# Designing an antibody Fv against a PTS EIIB type-3 domain-containing protein

The target was the PTS EIIB type-3 domain-containing protein from Weissella kandleri.

Target sequence: MADQRVMLVGVPGLSTTLFMEDLKSTAKQQGHFYEISIVSTDQLADALSDVQPEVVLALPMVAYQWDTINQVLDQHDLPGALLDMHEFGNIQQEKLVNLIENLTA

Starting Fv, numbered sequentially along each chain: VH: EVQLQQSGPELVKPGASVKISCKASGYYFIHFYINWVKQSHGKSLEWIGNIYPYSGKTSYNQKFKGKATLTVDKSSTTAYMELRSLTSEDSAVYYCTRGIKRRRSLAYWGQGTTLTVSS VL: DIVMTQSHKFMSTSVGDRVSITCKASQDVSKYLAWYQQKPGQSPKLLIYSASNRYTGVPDRFTGSGSGTDFTFTISSVQAEDLAVYYCQQSNSDPWTFGGGTKLEIK

Co-folded model of the target and the binder:
């Protein structure tokens, strides 16, 4: 098994903290060890060179910035996806772990 | 396990149009660009353009604007390239490809579709 | 468009020899340079990406080097199965462009 560096684009807060904890726990149950960070859309480009994640996930609260986020992902040739409210607020995070693993395969 | 399966060879007359398909499997189709590449008989490779299936956004090599149209069907995980107003210069092998992570570094290639334009 | 020039269209070699294929870009393409192998009747196969990174499953006799405009692809000890055409390709700027190819023939 390999560690995965997962970067979220969103707004720090309780809901994102709980999401990050749940995702890390769910991944661990499936034998995957995630290092998860969160940045704002404005911070994304600078953070990519510093953190060097394998995958970037945009949270629903920044969905309106997805075109901007995509341009940064294109420049860095990084996999990514925009999560919907079901993926963010739903406890079905096994599907999200599968998405992350398929994006980084 | 990533596979790109292209439609079979085409023999068409000048002036016609053709639509080549590229069925993707083994990965999450909408999150990776599909590129298209032309290889003229025994010659080098030319990048035609790409499409991001999530949004349908396309980028084209200027040489192929007006000649090629790239589309996707998300539900069938299939990409399409339509070539119009065919001439003998369009006779070539056409490939669909996918990059390693997203867009660059074309690691996965379809088997190729041979197009012959003959009067 | 960025022109990718491979100075040798053909190269003839023997099994066990070291061979190097060069590729020159007409403009700076940074590290965004890939090398592909195409055997007769087959689709191209990615060997090297980002100028020097070997793709998964590619034997370590295949190496790439360079940045900017001058790139080199090397086979340290040629094998009979290395009979192919080798292409460089830049992905720094749209449209992406390929070199004309270098056909490696085994004596």
């Amino acid at each position: 098994m390999a560690d995965q560096r997962v970067m979220l684009v969103g707004v720090p807060g309780l809901s994102t903290t709980l999401f990050m904890e749940d995702l890390k726990s769910t991944a661990k149950q499936q034998g995957h060890f995630y290092e998860i960070s969160i940045v704002s859309t404005d911070q994304l480009a600078d953070a990519l060179s510093d953190v060097q994640p394998e995958v970037v996930l945009a949270l629903p609260m920044v969905a309106y910035q997805w075109d901007t986020i995509n341009q940064v992902l294109d420049q860095h040739d990084l996999p990514g996806a925009l999560l919907d409210m079901h993926e963010f607020g739903n406890i079905q995070q096994e599907k999200l772990v599968n998405l992350i693993e398929n994006l980084t395969a | 396990e990533v596979q790109l399966q292209q439609s079979g060879p085409e023999l068409v007359k000048p002036g016609a149009s053709v639509k080549i398909s590229c069925k993707a499997s083994g990965y999450y189709f909408i999150h990776f660009y599909i590129n298209w590449v032309k290889q003229s008989h025994g010659k080098s490779l030319e990048w035609i353009g790409n499409i991001y299936p999530y949004s349908g956004k396309t980028s084209y090599n200027q040489k192929f604007k007006g000649k090629a149209t790239l589309t996707v069907d998300k539900s069938s995980t299939t990409a399409y390239m339509e070539l119009r107003s065919l001439t003998s210069e369009d006779s070539a092998v056409y490939y669909c490809t996918r990059g390693i992570k997203r867009r660059r570094s074309l690691a996965y290639w379809g088997q190729g579709t041979t197009l012959t334009v003959s009067s | 468009d960025i022109v990718m020039t491979q100075s040798h269209k053909f190269m003839s070699t023997s099994v066990g020899d070291r061979v190097s294929i060069t590729c020159k870009a007409s403009q700076d393409v940074s590290k965004y340079l890939a090398w592909y192998q195409q055997k007769p009747g087959q689709s191209p196969k990615l060997l090297i990406y980002s100028a020097s990174n070997r793709y998964t499953g590619v034997p370590d006799r295949f190496t790439g080097s360079g940045s900017g405009t001058d790139f080199t692809f090397t086979i340290s000890s040629v094998q009979a199965e290395d009979l192919a055409v080798y292409y460089c390709q830049q992905s720094n700027s749209d449209p992406w462009t390929f070199g004309g190819g270098t056909k490696l023939e085994i004596k």

Every structure and binding effect described here was predicted by computation, not measured.

## 1. Position H:52

The first design changed Y to G at position H:52, and the modelled interface deteriorated sharply. (H: and L: mark the binder's heavy and light chains; target residues have no prefix.) H:Y52, in CDR-H2, had rested against N70. With glycine, the Fv could not be placed reliably on the target, perhaps because nothing replaced the ring's packing surface.

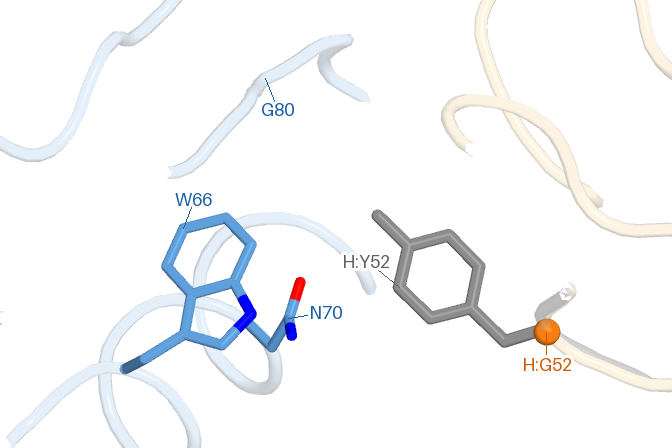
Y to G at H:52, overlaid on the baseline pose near W66, N70 and G80, with the old side chain gray, the new residue orange and the target blue. In every panel, a dashed line is a polar contact in that particular model; the text counts only contacts that most of the models share.

## 2. Positions H:32, H:33 and H:103

Combining F to R at position H:32, Y to N at H:33 and R to L at H:103 gave a poorer predicted binder. In the baseline, H:F32 lay against L103, H:Y33 hydrogen-bonded to D74, and H:R103 bonded to D77 and the backbone of D74. The variant's binding geometry was uncertain, and no single mutation could be blamed.

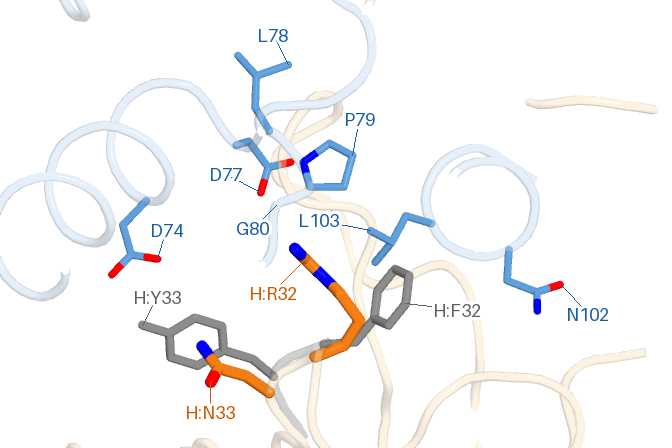
F to R at H:32 and Y to N at H:33, overlaid on the baseline pose near D74 and L103.

## 3. Position H:101

With K to T at position H:101, the design was far inferior by the score. This CDR-H3 lysine had leaned on P79, whereas threonine yielded no dependable complex. A short, branched, neutral residue may have lacked the reach or charge suited to a site near the acidic D77.

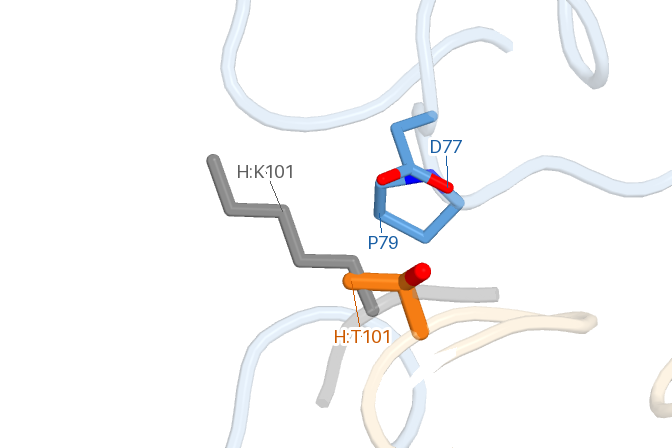
K to T at H:101, beside D77 and P79.

## 4. Positions H:32, H:52 and H:54

This design changed F to I at position H:32, Y to K at H:52 and Y to G at H:54, and was a much poorer predicted binder. The three rings had covered L103, N70 and W66, respectively. Losing so much aromatic surface plausibly explained why no clear binding mode emerged, though the individual effects were inseparable.

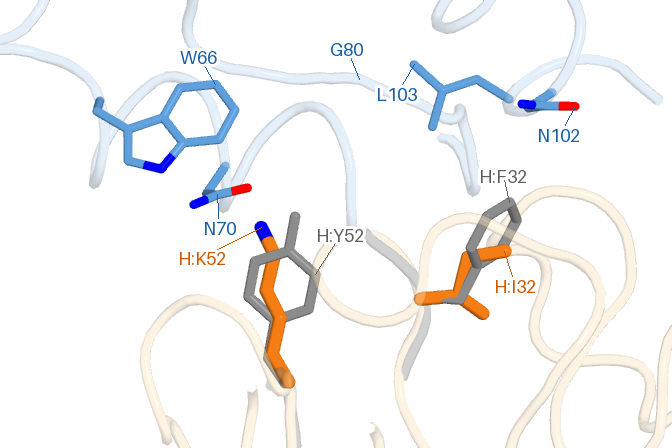
Y to K at H:52 and F to I at H:32, overlaid on the baseline pose near N70 and L103.

## 5. Position H:52

Mutating Y to R at position H:52 made the modelled interface deteriorate greatly. No trustworthy arrangement replaced tyrosine's contact with N70. Since arginine is large, the position seemed to need something more specific than bulk.

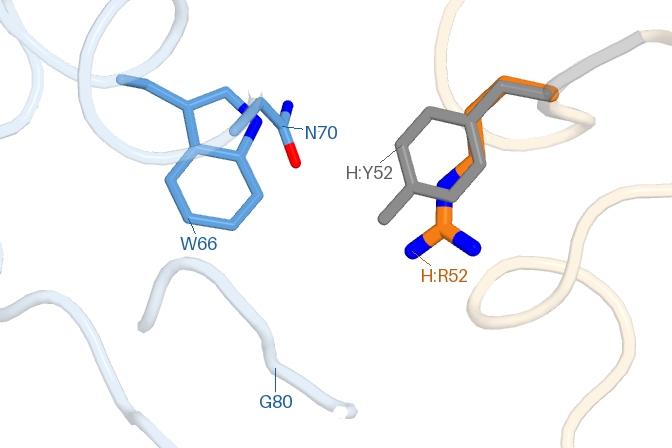
Y to R at H:52, overlaid on the baseline pose near W66 and N70.

## 6. Position H:103

R to I at position H:103 produced a far poorer predicted binder. Arginine had bonded to the D74 backbone and, through its own backbone, to D77; the variant's contacts could not be assigned. A branched hydrocarbon probably suited these acidic surroundings less well than a flexible, positive side chain.

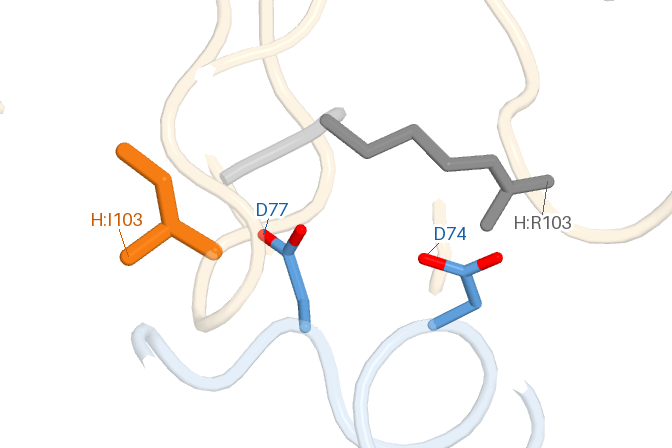
R to I at H:103, overlaid on the baseline pose near D74 and D77.

## 7. Position H:33

After Y to F at position H:33, the design was markedly inferior by the score. Tyrosine had both packed against and hydrogen-bonded to D74, while phenylalanine left the docking uncertain. Only a hydroxyl separates these residues, which suggested that its bond to the carboxylate was important.

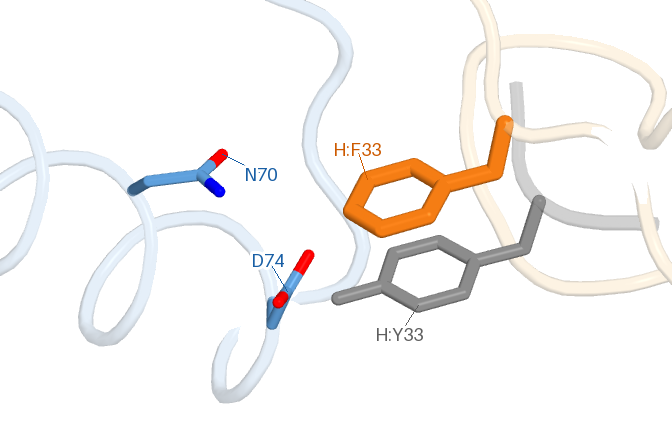
Y to F at H:33, beside N70 and D74.

## 8. Position L:96

W to L at position L:96 caused the modelled interface to deteriorate severely. This CDR-L3 tryptophan had no consistent target contact, so contacts did not explain the loss of a reliable complex. It may have supported the heavy-chain loops, as residues here often do.

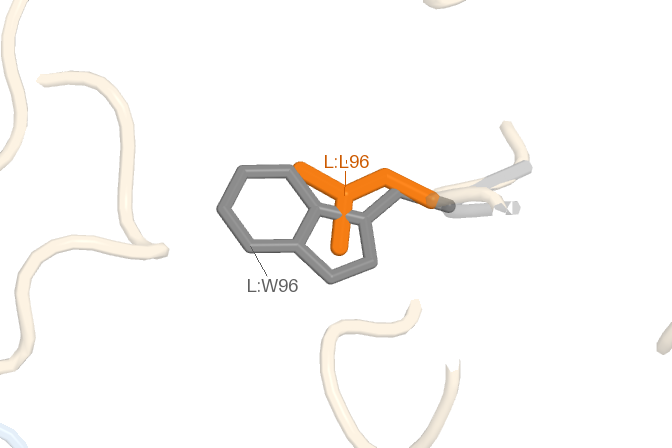
W to L at L:96, overlaid on the baseline pose, with no target residue close enough to draw.

## 9. Position H:102

Changing R to P at position H:102 gave a much poorer predicted binder. H:R102 had formed a salt bridge with D74, hydrogen-bonded to N70 and packed against L73, D74 and L78. Proline has neither charge nor a hydrogen-bond donor and constrains the backbone, any of which could explain why the Fv found no settled position.

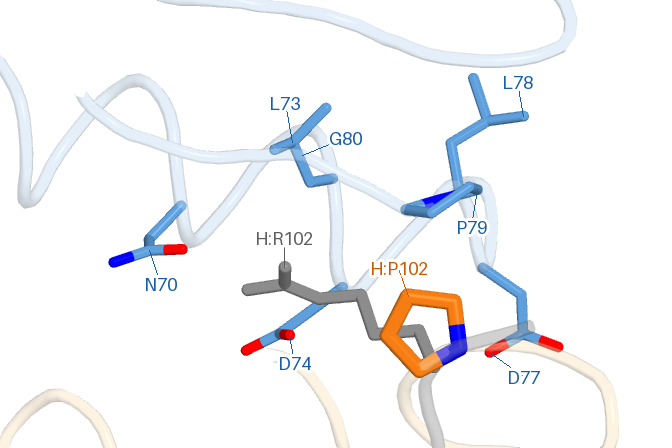
R to P at H:102, overlaid on the baseline pose near N70, L73, D74 and L78.

## 10. Positions H:28, H:52 and H:102

A design with Y to S at position H:28, Y to H at H:52 and R to M at H:102 was far inferior by the score. The mutations removed the tyrosines lying against L99 and N70 and the charge paired with D74, and no credible complex resulted. Methionine's inability to form a salt bridge was one possible cause among several.

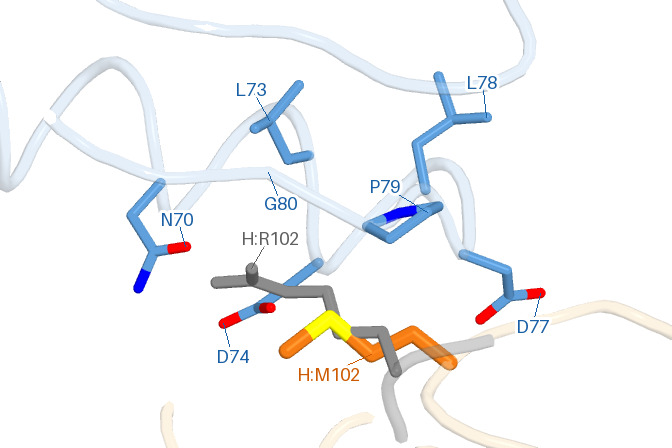
R to M at H:102, beside N70, L73, D74 and L78.

## 11. Positions H:28, H:52 and H:103

With Y to K at position H:28, Y to W at H:52 and R to L at H:103, the modelled interface deteriorated steeply. The original residues had engaged L99, N70, D74 and D77; their replacements could not be located with confidence. Keeping a ring at H:52 was insufficient in this combination, and the starting Fv remained the baseline.

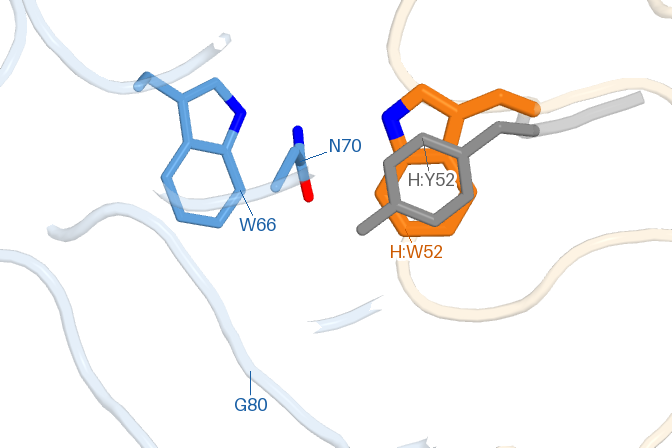
Y to W at H:52, overlaid on the baseline pose near W66 and N70.

## 12. Position H:55

S to N at position H:55 gave a better predicted binder, which became the baseline. Serine had made no persistent target contact, whereas asparagine just grazed D67. The longer polar side chain may have helped at the interface rim, but so faint a contact explained little.

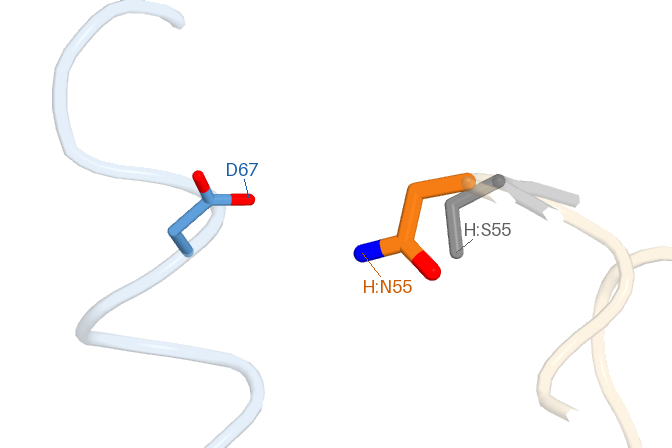
S to N at H:55, beside D67.

## 13. Position H:31

After H to Y at position H:31, the modelled interface improved, and the mutation was carried forward alongside H:N55. Histidine had packed against A81 and L103. Tyrosine kept both contacts, reached W66 and hydrogen-bonded to the backbone of L82. Its longer, hydroxyl-tipped side chain appeared to suit a hydrophobic patch beside an accessible strand backbone.

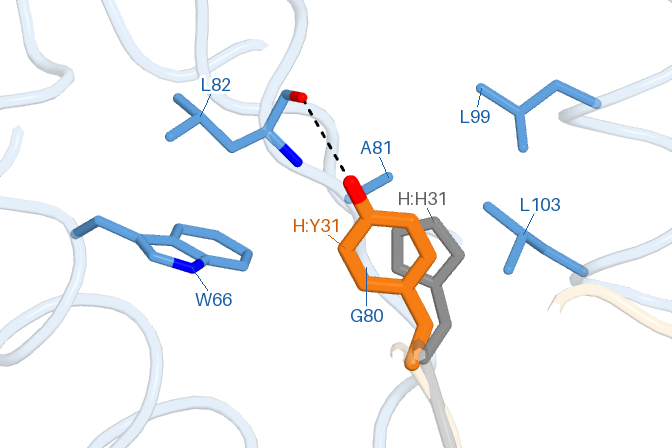
H to Y at H:31, among W66, A81, L82 and L103.

## 14. Position H:101

K to R at position H:101 left the design about level by the score, so the baseline kept lysine. Packing against P79 gave way to a hydrogen bond with the D77 backbone. Taken with the threonine result, this suggested that a long, positive side chain mattered more than either particular contact.

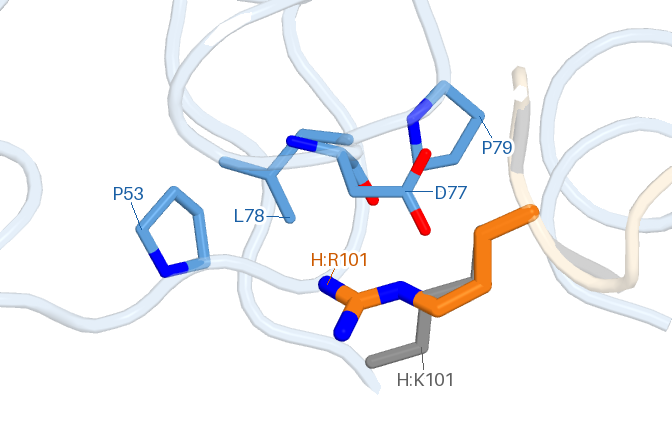
K to R at H:101, near D77, L78 and P79.

## 15. Positions H:28, H:55 and H:103

Together, Y to N at position H:28, N to G at H:55 and R to K at H:103 gave a comparable predicted binder, and none was retained. H:N28 only brushed L99, where tyrosine had covered L99 and N102, and H:G55 lost the faint D67 contact. H:K103 gave up the bond to the D74 backbone but kept its own backbone bond to D77.

The lost contacts therefore looked dispensable, although opposing effects could have cancelled. Unlike isoleucine, lysine preserved the charge at H:103, which may explain why it was tolerated.

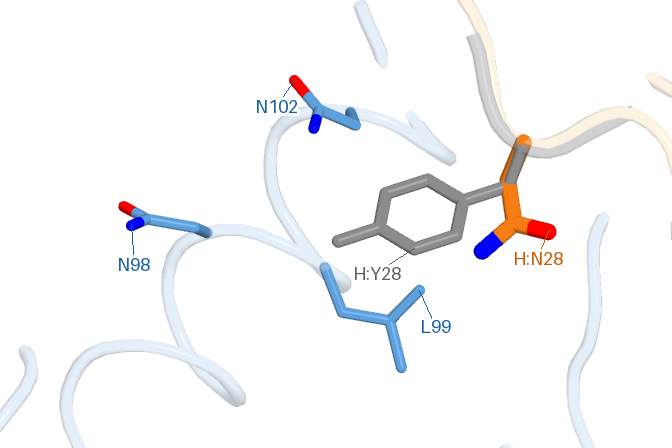
Y to N at H:28, near N98, L99 and N102.

## 16. Positions H:54, H:100 and H:106

A design with Y to F at position H:54, I to K at H:100 and L to F at H:106 was superior by the score and became the baseline. H:F54 lay against W66 as tyrosine had, and neither CDR-H3 position made lasting target contact before or after. Nearby, H:R103 gained packing against D74. A subtle loop adjustment was possible, but no single mutation could be credited.

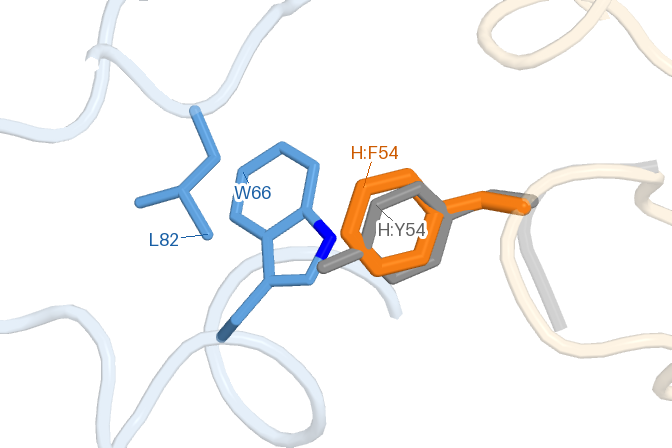
Y to F at H:54, beside W66 and L82.

## 17. Position H:104

R to N at position H:104 gave a far poorer predicted binder and was discarded. Arginine had bonded to the Q75 backbone and engaged D77 through both packing and its own backbone. With asparagine the complex became ill-defined, perhaps because a short, neutral amide could not match that reach and charge.

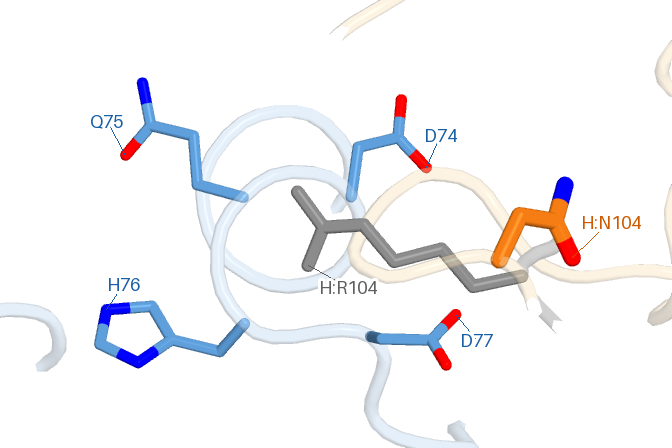
R to N at H:104, overlaid on the baseline pose near Q75 and D77.

## The final design and what the predictions favored

Design 16 was the best overall and a far better predicted binder than the start. It carried H:Y31, H:F54, H:N55, H:K100 and H:F106, with the light chain unchanged.

Final sequence: VH: EVQLQQSGPELVKPGASVKISCKASGYYFIYFYINWVKQSHGKSLEWIGNIYPFNGKTSYNQKFKGKATLTVDKSSTTAYMELRSLTSEDSAVYYCTRGKKRRRSFAYWGQGTTLTVSS VL: DIVMTQSHKFMSTSVGDRVSITCKASQDVSKYLAWYQQKPGQSPKLLIYSASNRYTGVPDRFTGSGSGTDFTFTISSVQAEDLAVYYCQQSNSDPWTFGGGTKLEIK

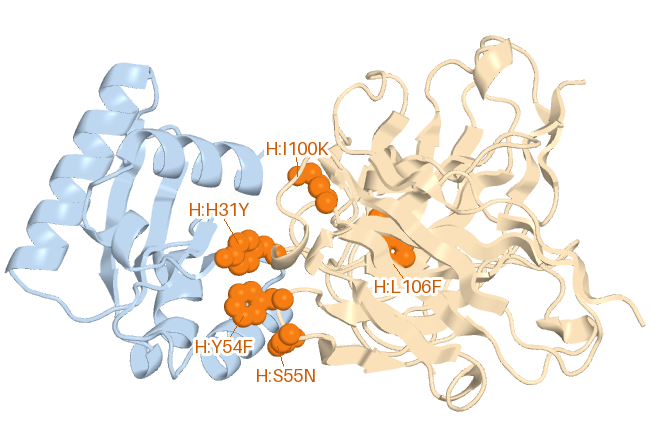
The whole final complex, with the target pale blue, the binder pale orange and side chains that differ from the start as orange spheres.

Around the acidic D74 and D77, the predictions favored positive charge and hydrogen-bond donors: arginines at H:102, H:103 and H:104, and the hydroxyl of H:Y33. H:101 accepted lysine or arginine, and lysine at H:103 was tolerated in one combination.

Elsewhere they favored aromatic rings: H:Y31 across W66, A81 and L103 with a bond to the L82 backbone, H:F32 against L103, H:Y52 against N70, and phenylalanine or tyrosine at H:54 against W66. Asparagine was preferred to serine at H:55, while H:28 appeared more permissive.

The predictions argued against uncharged replacements from H:101 to H:104, removing the H:Y33 hydroxyl, and substituting H:Y52. They also favored keeping L:W96, even though it made no consistent contact with the target.